# Designing a minibinder against a Photorhabdus DUF2594 family protein

The target is a DUF2594 family protein from Photorhabdus.

Target sequence: MNKIDLISSSDTETLATEVTCLKVLLASILKTMGQAHAGRVVLNLERVIAEMGDEKQARIFENTVQQIKTLYRQ

Starting binder: SLSEEQRKKAREKFLKIVEEIRKKRAAEAKAKGLPPPEITEEQFEKLIDDKFQNLLKVIAEDGGKFDRRIAEFVAEDLFFYIEKKYRPPV

The two are predicted to dock like this:
Amino acid sequence: MNKIDLISSSDTETLATEVTCLKVLLASILKTMGQAHAGRVVLNLERVIAEMGDEKQARIFENTVQQIKTLYRQ
Amino acid sequence: SLSEEQRKKAREKFLKIVEEIRKKRAAEAKAKGLPPPEITEEQFEKLIDDKFQNLLKVIAEDGGKFDRRIAEFVAEDLFFYIEKKYRPPV
């Protein structure tokens, strides 16, 4: 029996699906941590975003964080 | 572990943050024509206490330090829950 291949696909549609799966997983992890610990994690990431020099990259990160926070809250 | 004095001071700080956020969110909801959540004072106090106990875990891990931004996140989460569960449908 073959093991699951953990190497990410180069296909854009498949990669987008894999990223969506990871966002759902991350939201589930945050729910398990409790609100204060989840808050610490989110705030640390928001600090990283605030320090980013590339404005386009920062907007992508911020949008991703907001998607995860939405999933965390349902 | 935290002393009783540390817990008491942290609770006072948290309650002030909760009230600040409550007022802001209530004003925003009123401006949008949304009805207020229908929650009893007893239900509200129980939820505050539950969220505060969760916040205390982080304060204890951080040697007693009260991080206002973490407390604000917890308070916002409290109101997201209240509004989702107790706000009448439009």
């Amino acid at each position: 029996m073959n093991k699951i291949d953990l190497i990410s696909s180069s296909d854009t549609e498949t990669l987008a699906t894999e990223v969506t799966c990871l966002k759902v997983l991350l939201a589930s992890i945050l729910k398990t941590m409790g609100q204060a610990h989840a808050g610490r994690v989110v705030l640390n990431l928001e600090r990283v975003i605030a320090e980013m020099g590339d404005e386009k990259q920062a907007r992508i990160f911020e949008n991703t964080v907001q998607q995860i926070k939405t999933l965390y809250r349902q | 572990s935290l002393s009783e004095e540390q817990r008491k001071k942290a609770r006072e700080k948290f309650l002030k943050i909760v009230e600040e956020i409550r007022k802001k969110r209530a004003a925003e909801a009123k401006a949008k024509g949304l009805p207020p959540p229908e929650i009893t004072e007893e239900q509200f106090e129980k939820l505050i206490d539950d969220k505060f106990q969760n916040l205390l875990k982080v304060i204890a891990e951080d040697g007693g330090k009260f991080d206002r931004r973490i407390a604000e996140f917890v308070a916002e989460d409290l109101f997201f829950y209240i509004e989702k569960k107790y706000r009448p449908p439009v």

All structures and effects on binding described here are computed predictions, with no laboratory measurement behind them.

Trial 1. The binder takes N54->W in helix 2 and I70->G in helix 3, and predicted affinity is far lower. N54 hydrogen-bonds to the backbone of target Q35 and A36, while I70 rests against target A36 and R40. The variant cannot be placed reliably on the target. Lost hydrogen bonds, lost packing or a helix loosened by glycine could each contribute.

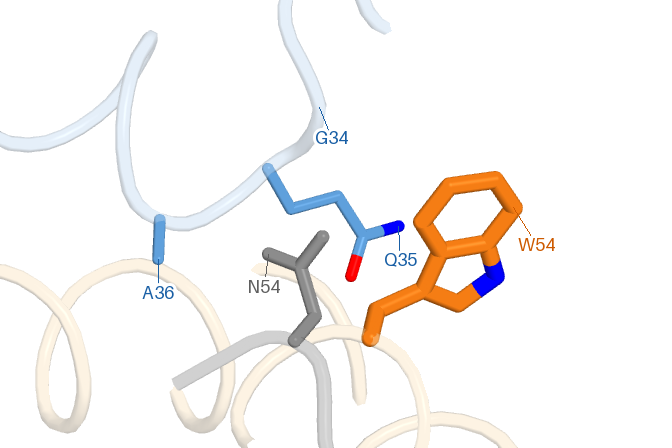
N54->W beside target G34, Q35 and A36, with the old side chain in gray, the new one in orange and target residues in blue. Dashes in these pictures mark polar contacts in a single prediction; the text follows the consensus of the predictions, so the two can differ.

Trial 2. F73->R, in the binder's helix 3, has a strongly negative predicted effect. The phenylalanine covers target A38, G39, V42 and Y72, whereas arginine yields no dependable bound structure. This largely nonpolar patch probably suits a broad ring better than a flexible, charged chain.

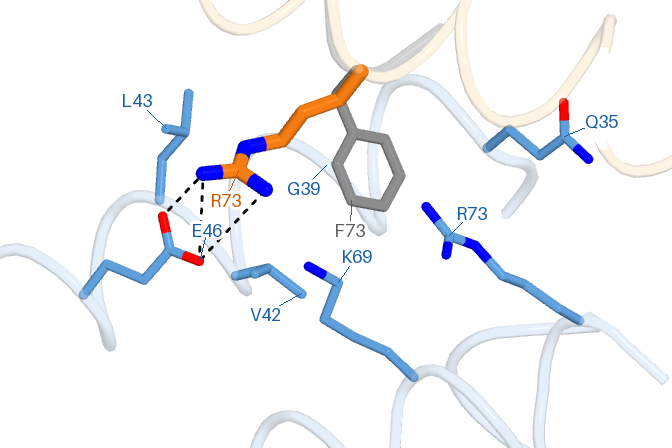
F73->R with target Q35, G39, V42, L43, E46, K69 and R73.

Trial 3. With L55->V and E61->S in helix 2, predicted affinity is much lower. L55 only grazes target A36, but E61 packs against and hydrogen-bonds to target H37 and forms a salt bridge with R40. The new contacts are uncertain. Serine may be too short for those partners, and both new residues tend to support helices less well.

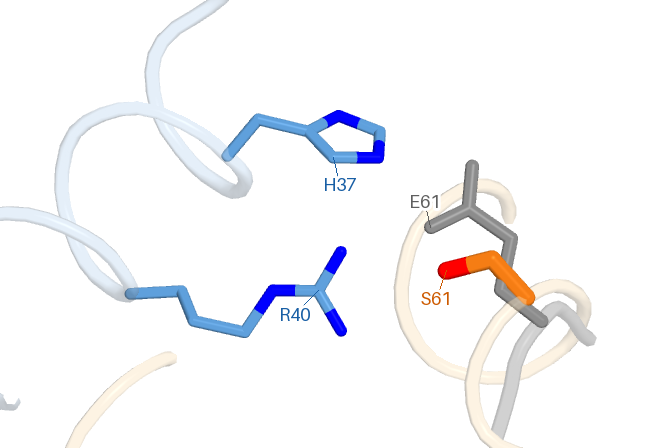
E61->S near target H37 and R40.

Trial 4. Pairing F73->H with F80->D gives a large negative predicted effect. In the running best, these helix 3 rings lie against the patch around target V42 and against target R73, respectively. Both replacements are smaller and more polar, which may explain why no convincing complex emerges, though their shares cannot be separated.

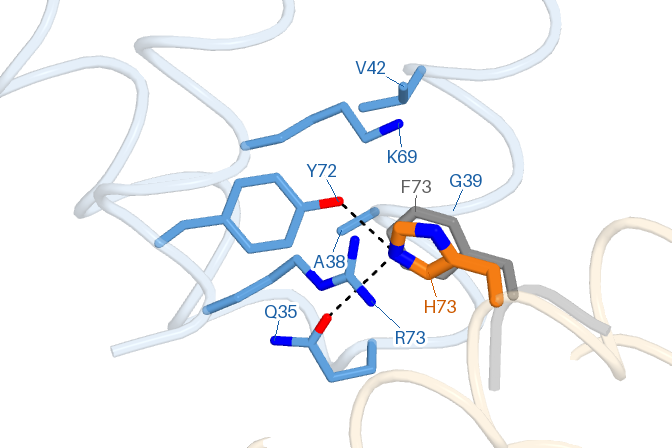
F73->H among target Q35, A38, G39, V42, K69, Y72 and R73.

Trial 5. E61->D and F80->G together leave predicted affinity far lower, so the starting design remains the running best. Aspartate keeps the charge but has less reach toward target H37 and R40, and glycine removes the side chain that meets target R73. Either could be responsible, and the variant's placement is too uncertain to tell.

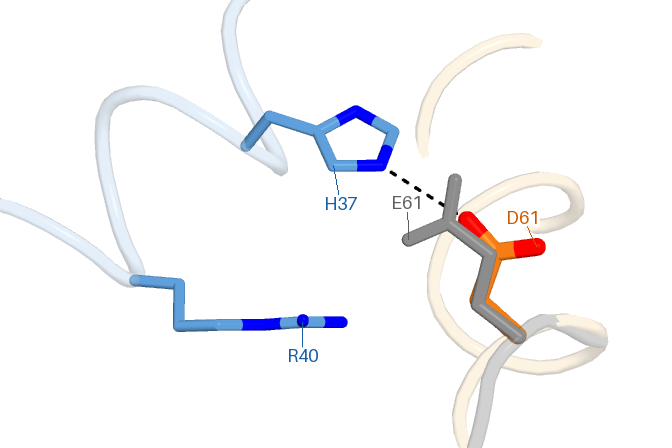
E61->D beside target H37 and R40.

Trial 6. The predicted effect of F73->W is positive, and it enters the running best. Tryptophan keeps the packing against target G39, V42 and Y72, trades A38 for K69, and adds a hydrogen bond to the backbone of Q35. Binder N54 also gains contact with target G34. The indole likely suits this patch because it offers both a wide aromatic face and an NH donor, which phenylalanine lacks.

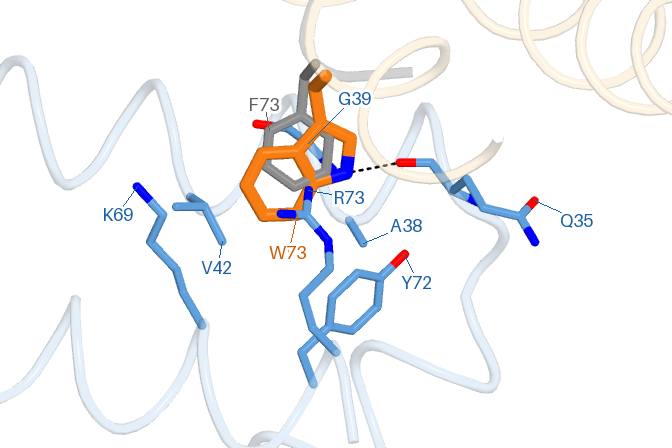
F73->W among target Q35, A38, G39, V42, K69, Y72 and R73.

Trial 7. K51->S in helix 2 gives higher predicted affinity and is carried forward. Where lysine leans on target Q35, serine hydrogen-bonds to it. That glutamine also gains packing from binder N54 and loses it from binder D77. A small polar side chain may let Q35 settle more closely against helix 2.

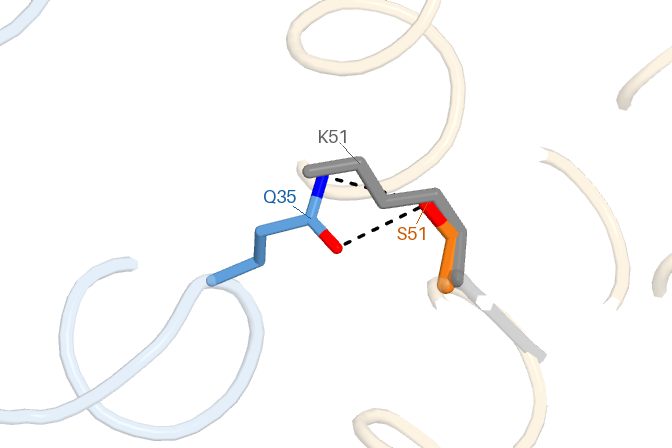
K51->S next to target Q35.

Trial 8. After W73->R, predicted affinity is far lower. Tryptophan bonds to the backbone of target Q35 and covers G39, V42, K69 and Y72, while the arginine variant has no trustworthy docked position. As in trial 2, length seems a poor substitute for a broad ring, and nearby target K69 and R73 may repel the added charge.

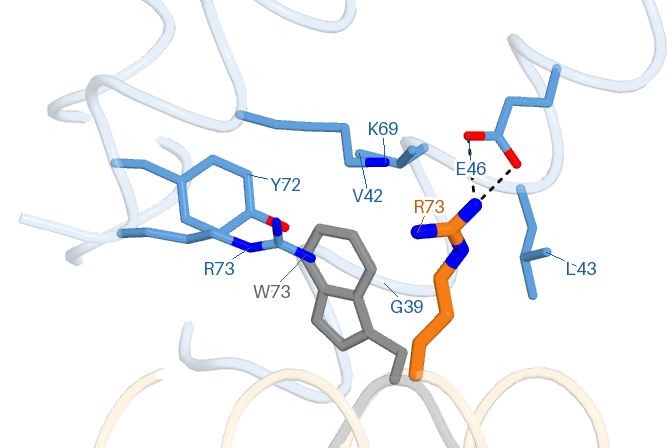
W73->R with target G39, V42, L43, E46, K69, Y72 and R73.

Trial 9. F80->I leaves predicted affinity about the same, and the running best stands. Isoleucine lies against target R73 as phenylalanine does, and binder W73 now reaches that arginine too. Position 80 apparently needs no ring, as an aliphatic side chain can supply similar packing.

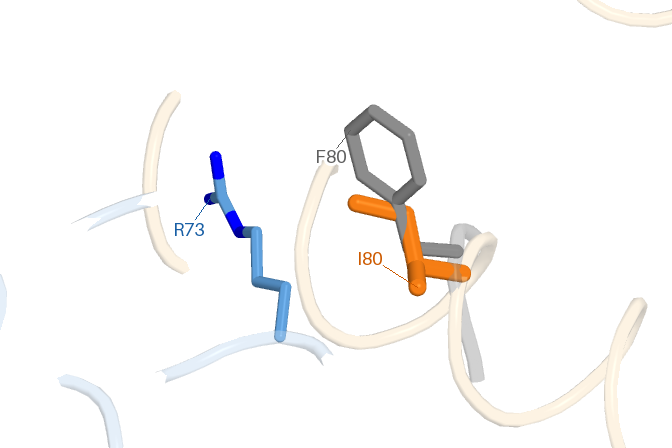
F80->I beside target R73.

Trial 10. The predicted effect of D62->S in helix 2 is roughly neutral, and it is not kept. The aspartate's salt bridge with target R40 gives way to a glancing contact. That bridge seems to add little, perhaps because water competes well for both charges.

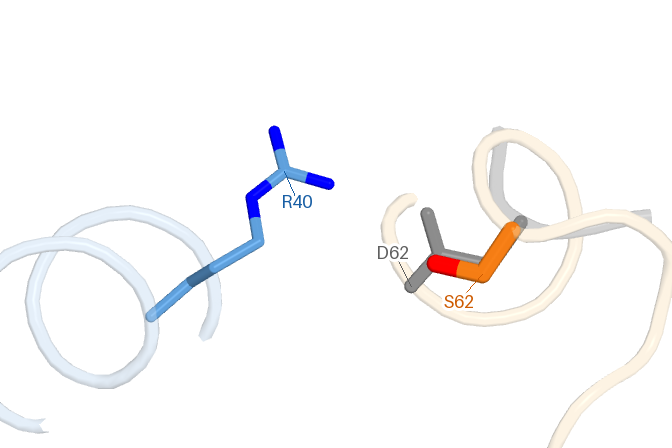
D62->S near target R40.

Trial 11. S51->N has a negative predicted effect. Asparagine hydrogen-bonds to target Q35, as serine does, but a contact that the running best makes between binder V58 and target R40 disappears. Simply making the bond is evidently not enough, and the larger amide may nudge helix 2 away from its preferred position.

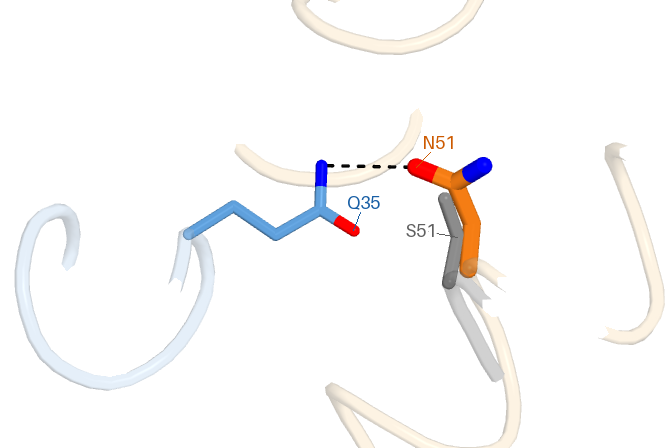
S51->N next to target Q35.

Trial 12. Predicted affinity is essentially unchanged by N54->H, so asparagine stays. Histidine still touches target Q35, but gives up the contact with G34 and the hydrogen bonds to the backbone of Q35 and A36. The contacts do not explain why these losses cost so little.

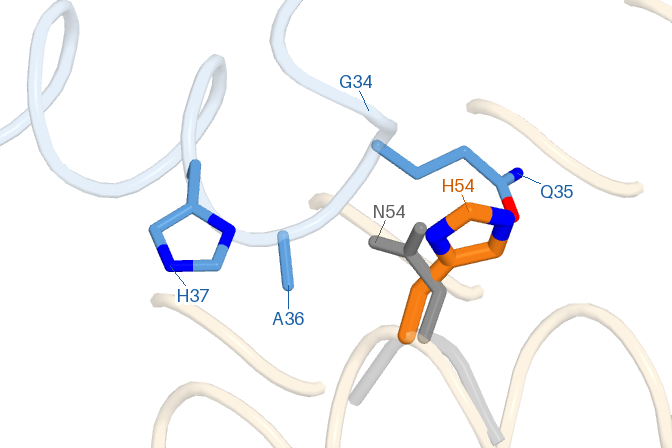
N54->H with target G34, Q35, A36 and H37.

Trial 13. On its own, F80->D lowers predicted affinity. Packing against target R73 is exchanged for a salt bridge with it. Arginine has a hydrocarbon stem as well as a charged tip, and since isoleucine is tolerated here, nonpolar contact seems worth more than pairing the charges.

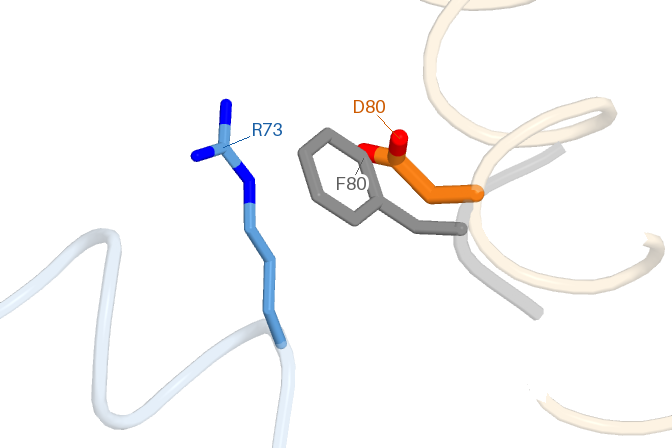
F80->D beside target R73.

Trial 14. S51->M comes with V74->Y in helix 3, and the predicted effect is strongly negative. Methionine only brushes target Q35, losing serine's hydrogen bond. Tyrosine keeps valine's packing against target Q35 and A36 and bonds to the A36 backbone. Binder I70 and W73 gain contacts with target L43 and R73, respectively, but binder N54 loses its hold on G34 and Q35. The added bulk may crowd this region, though neither replacement can be blamed alone.

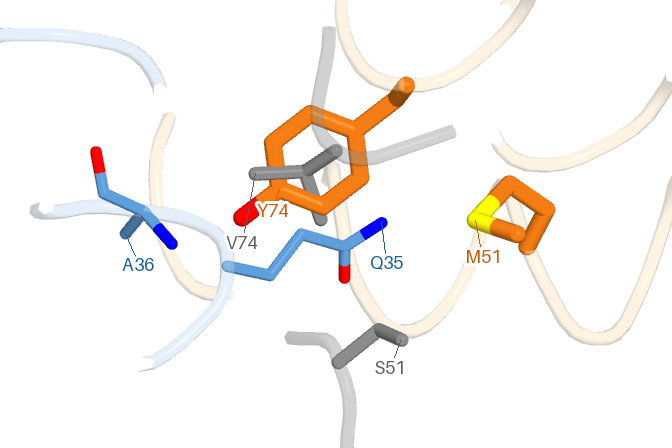
V74->Y and S51->M around target Q35 and A36.

Trial 15. Combining V58->M in helix 2 with F80->I yields higher predicted affinity, and both join the running best. Methionine retains valine's target partners A36, H37 and R40, and isoleucine still meets target R73. That arginine gains packing from binder W73 and a hydrogen bond to its backbone from binder K84. Binder E61 loses its H37 packing and R40 salt bridge. Because F80->I alone is neutral in trial 9, the gain probably comes from methionine fitting more snugly, or from the pair acting together.

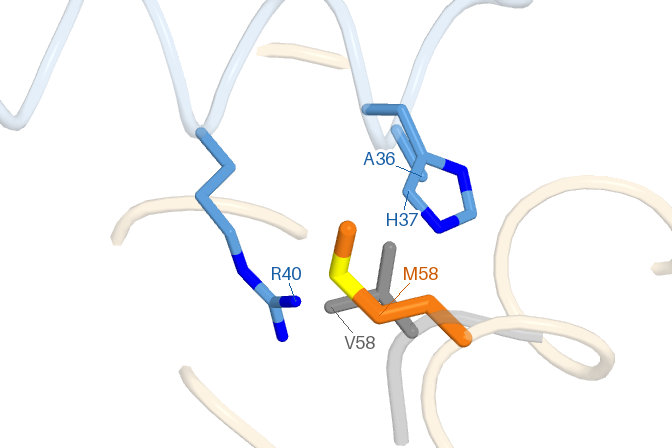
V58->M against target A36, H37 and R40.

Trial 16. With M58->F, predicted affinity is far lower, and methionine stays. The ring touches the same target residues, A36, H37 and R40, while binder N54 loses contact with target G34. So small a change in contacts hardly explains the drop, but a rigid ring may fit poorly where methionine can bend.

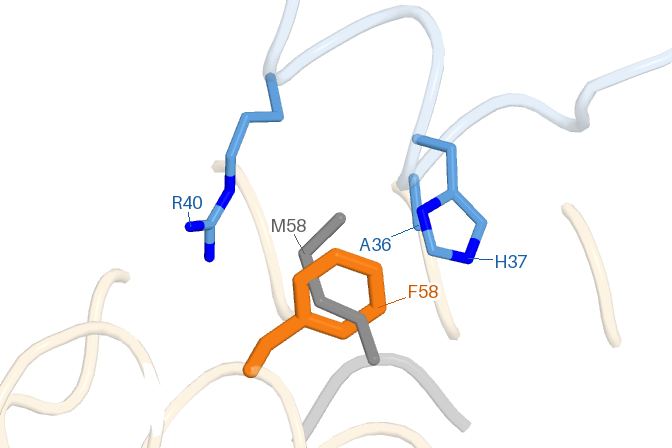
M58->F against target A36, H37 and R40.

The best design overall comes from trial 15 and carries K51->S, V58->M, F73->W and F80->I. Its predicted affinity is far higher than the starting design's, and its interface is modelled with confidence.

Final binder: SLSEEQRKKAREKFLKIVEEIRKKRAAEAKAKGLPPPEITEEQFEKLIDDSFQNLLKMIAEDGGKFDRRIAEWVAEDLFIYIEKKYRPPV

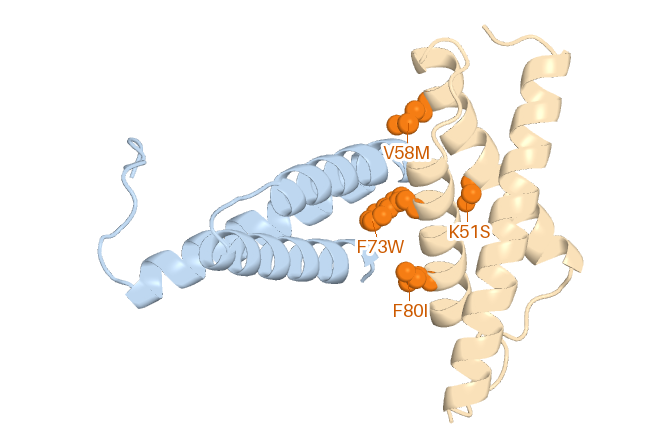
The final complex, with the target in pale blue, the binder in pale orange and side chains that differ from the start as orange spheres.

The predictions favor a binder whose helices 2 and 3 cover the target from G34 to V42 and reach across to Y72 and R73. Binder position 73 does best with tryptophan, which combines broad packing with a bond to the target's Q35 backbone. Position 51 favors a small polar serine, position 58 appears to favor flexible methionine, and position 80 suits a hydrophobic residue such as phenylalanine or isoleucine. Binder E61, I70 and V74 remain at the interface, but are replaced only in pairs with other positions, so their individual importance is unresolved. The hydrogen bonds of N54 and the salt bridge of D62 look more negotiable.

On the binder, the predictions argue against arginine at 73, phenylalanine at 58, asparagine at 51, aspartate at 80, and enlarging 51 and 74 together. Across these trials, well-fitted packing appears to count for more than pairing charges with the target's arginines.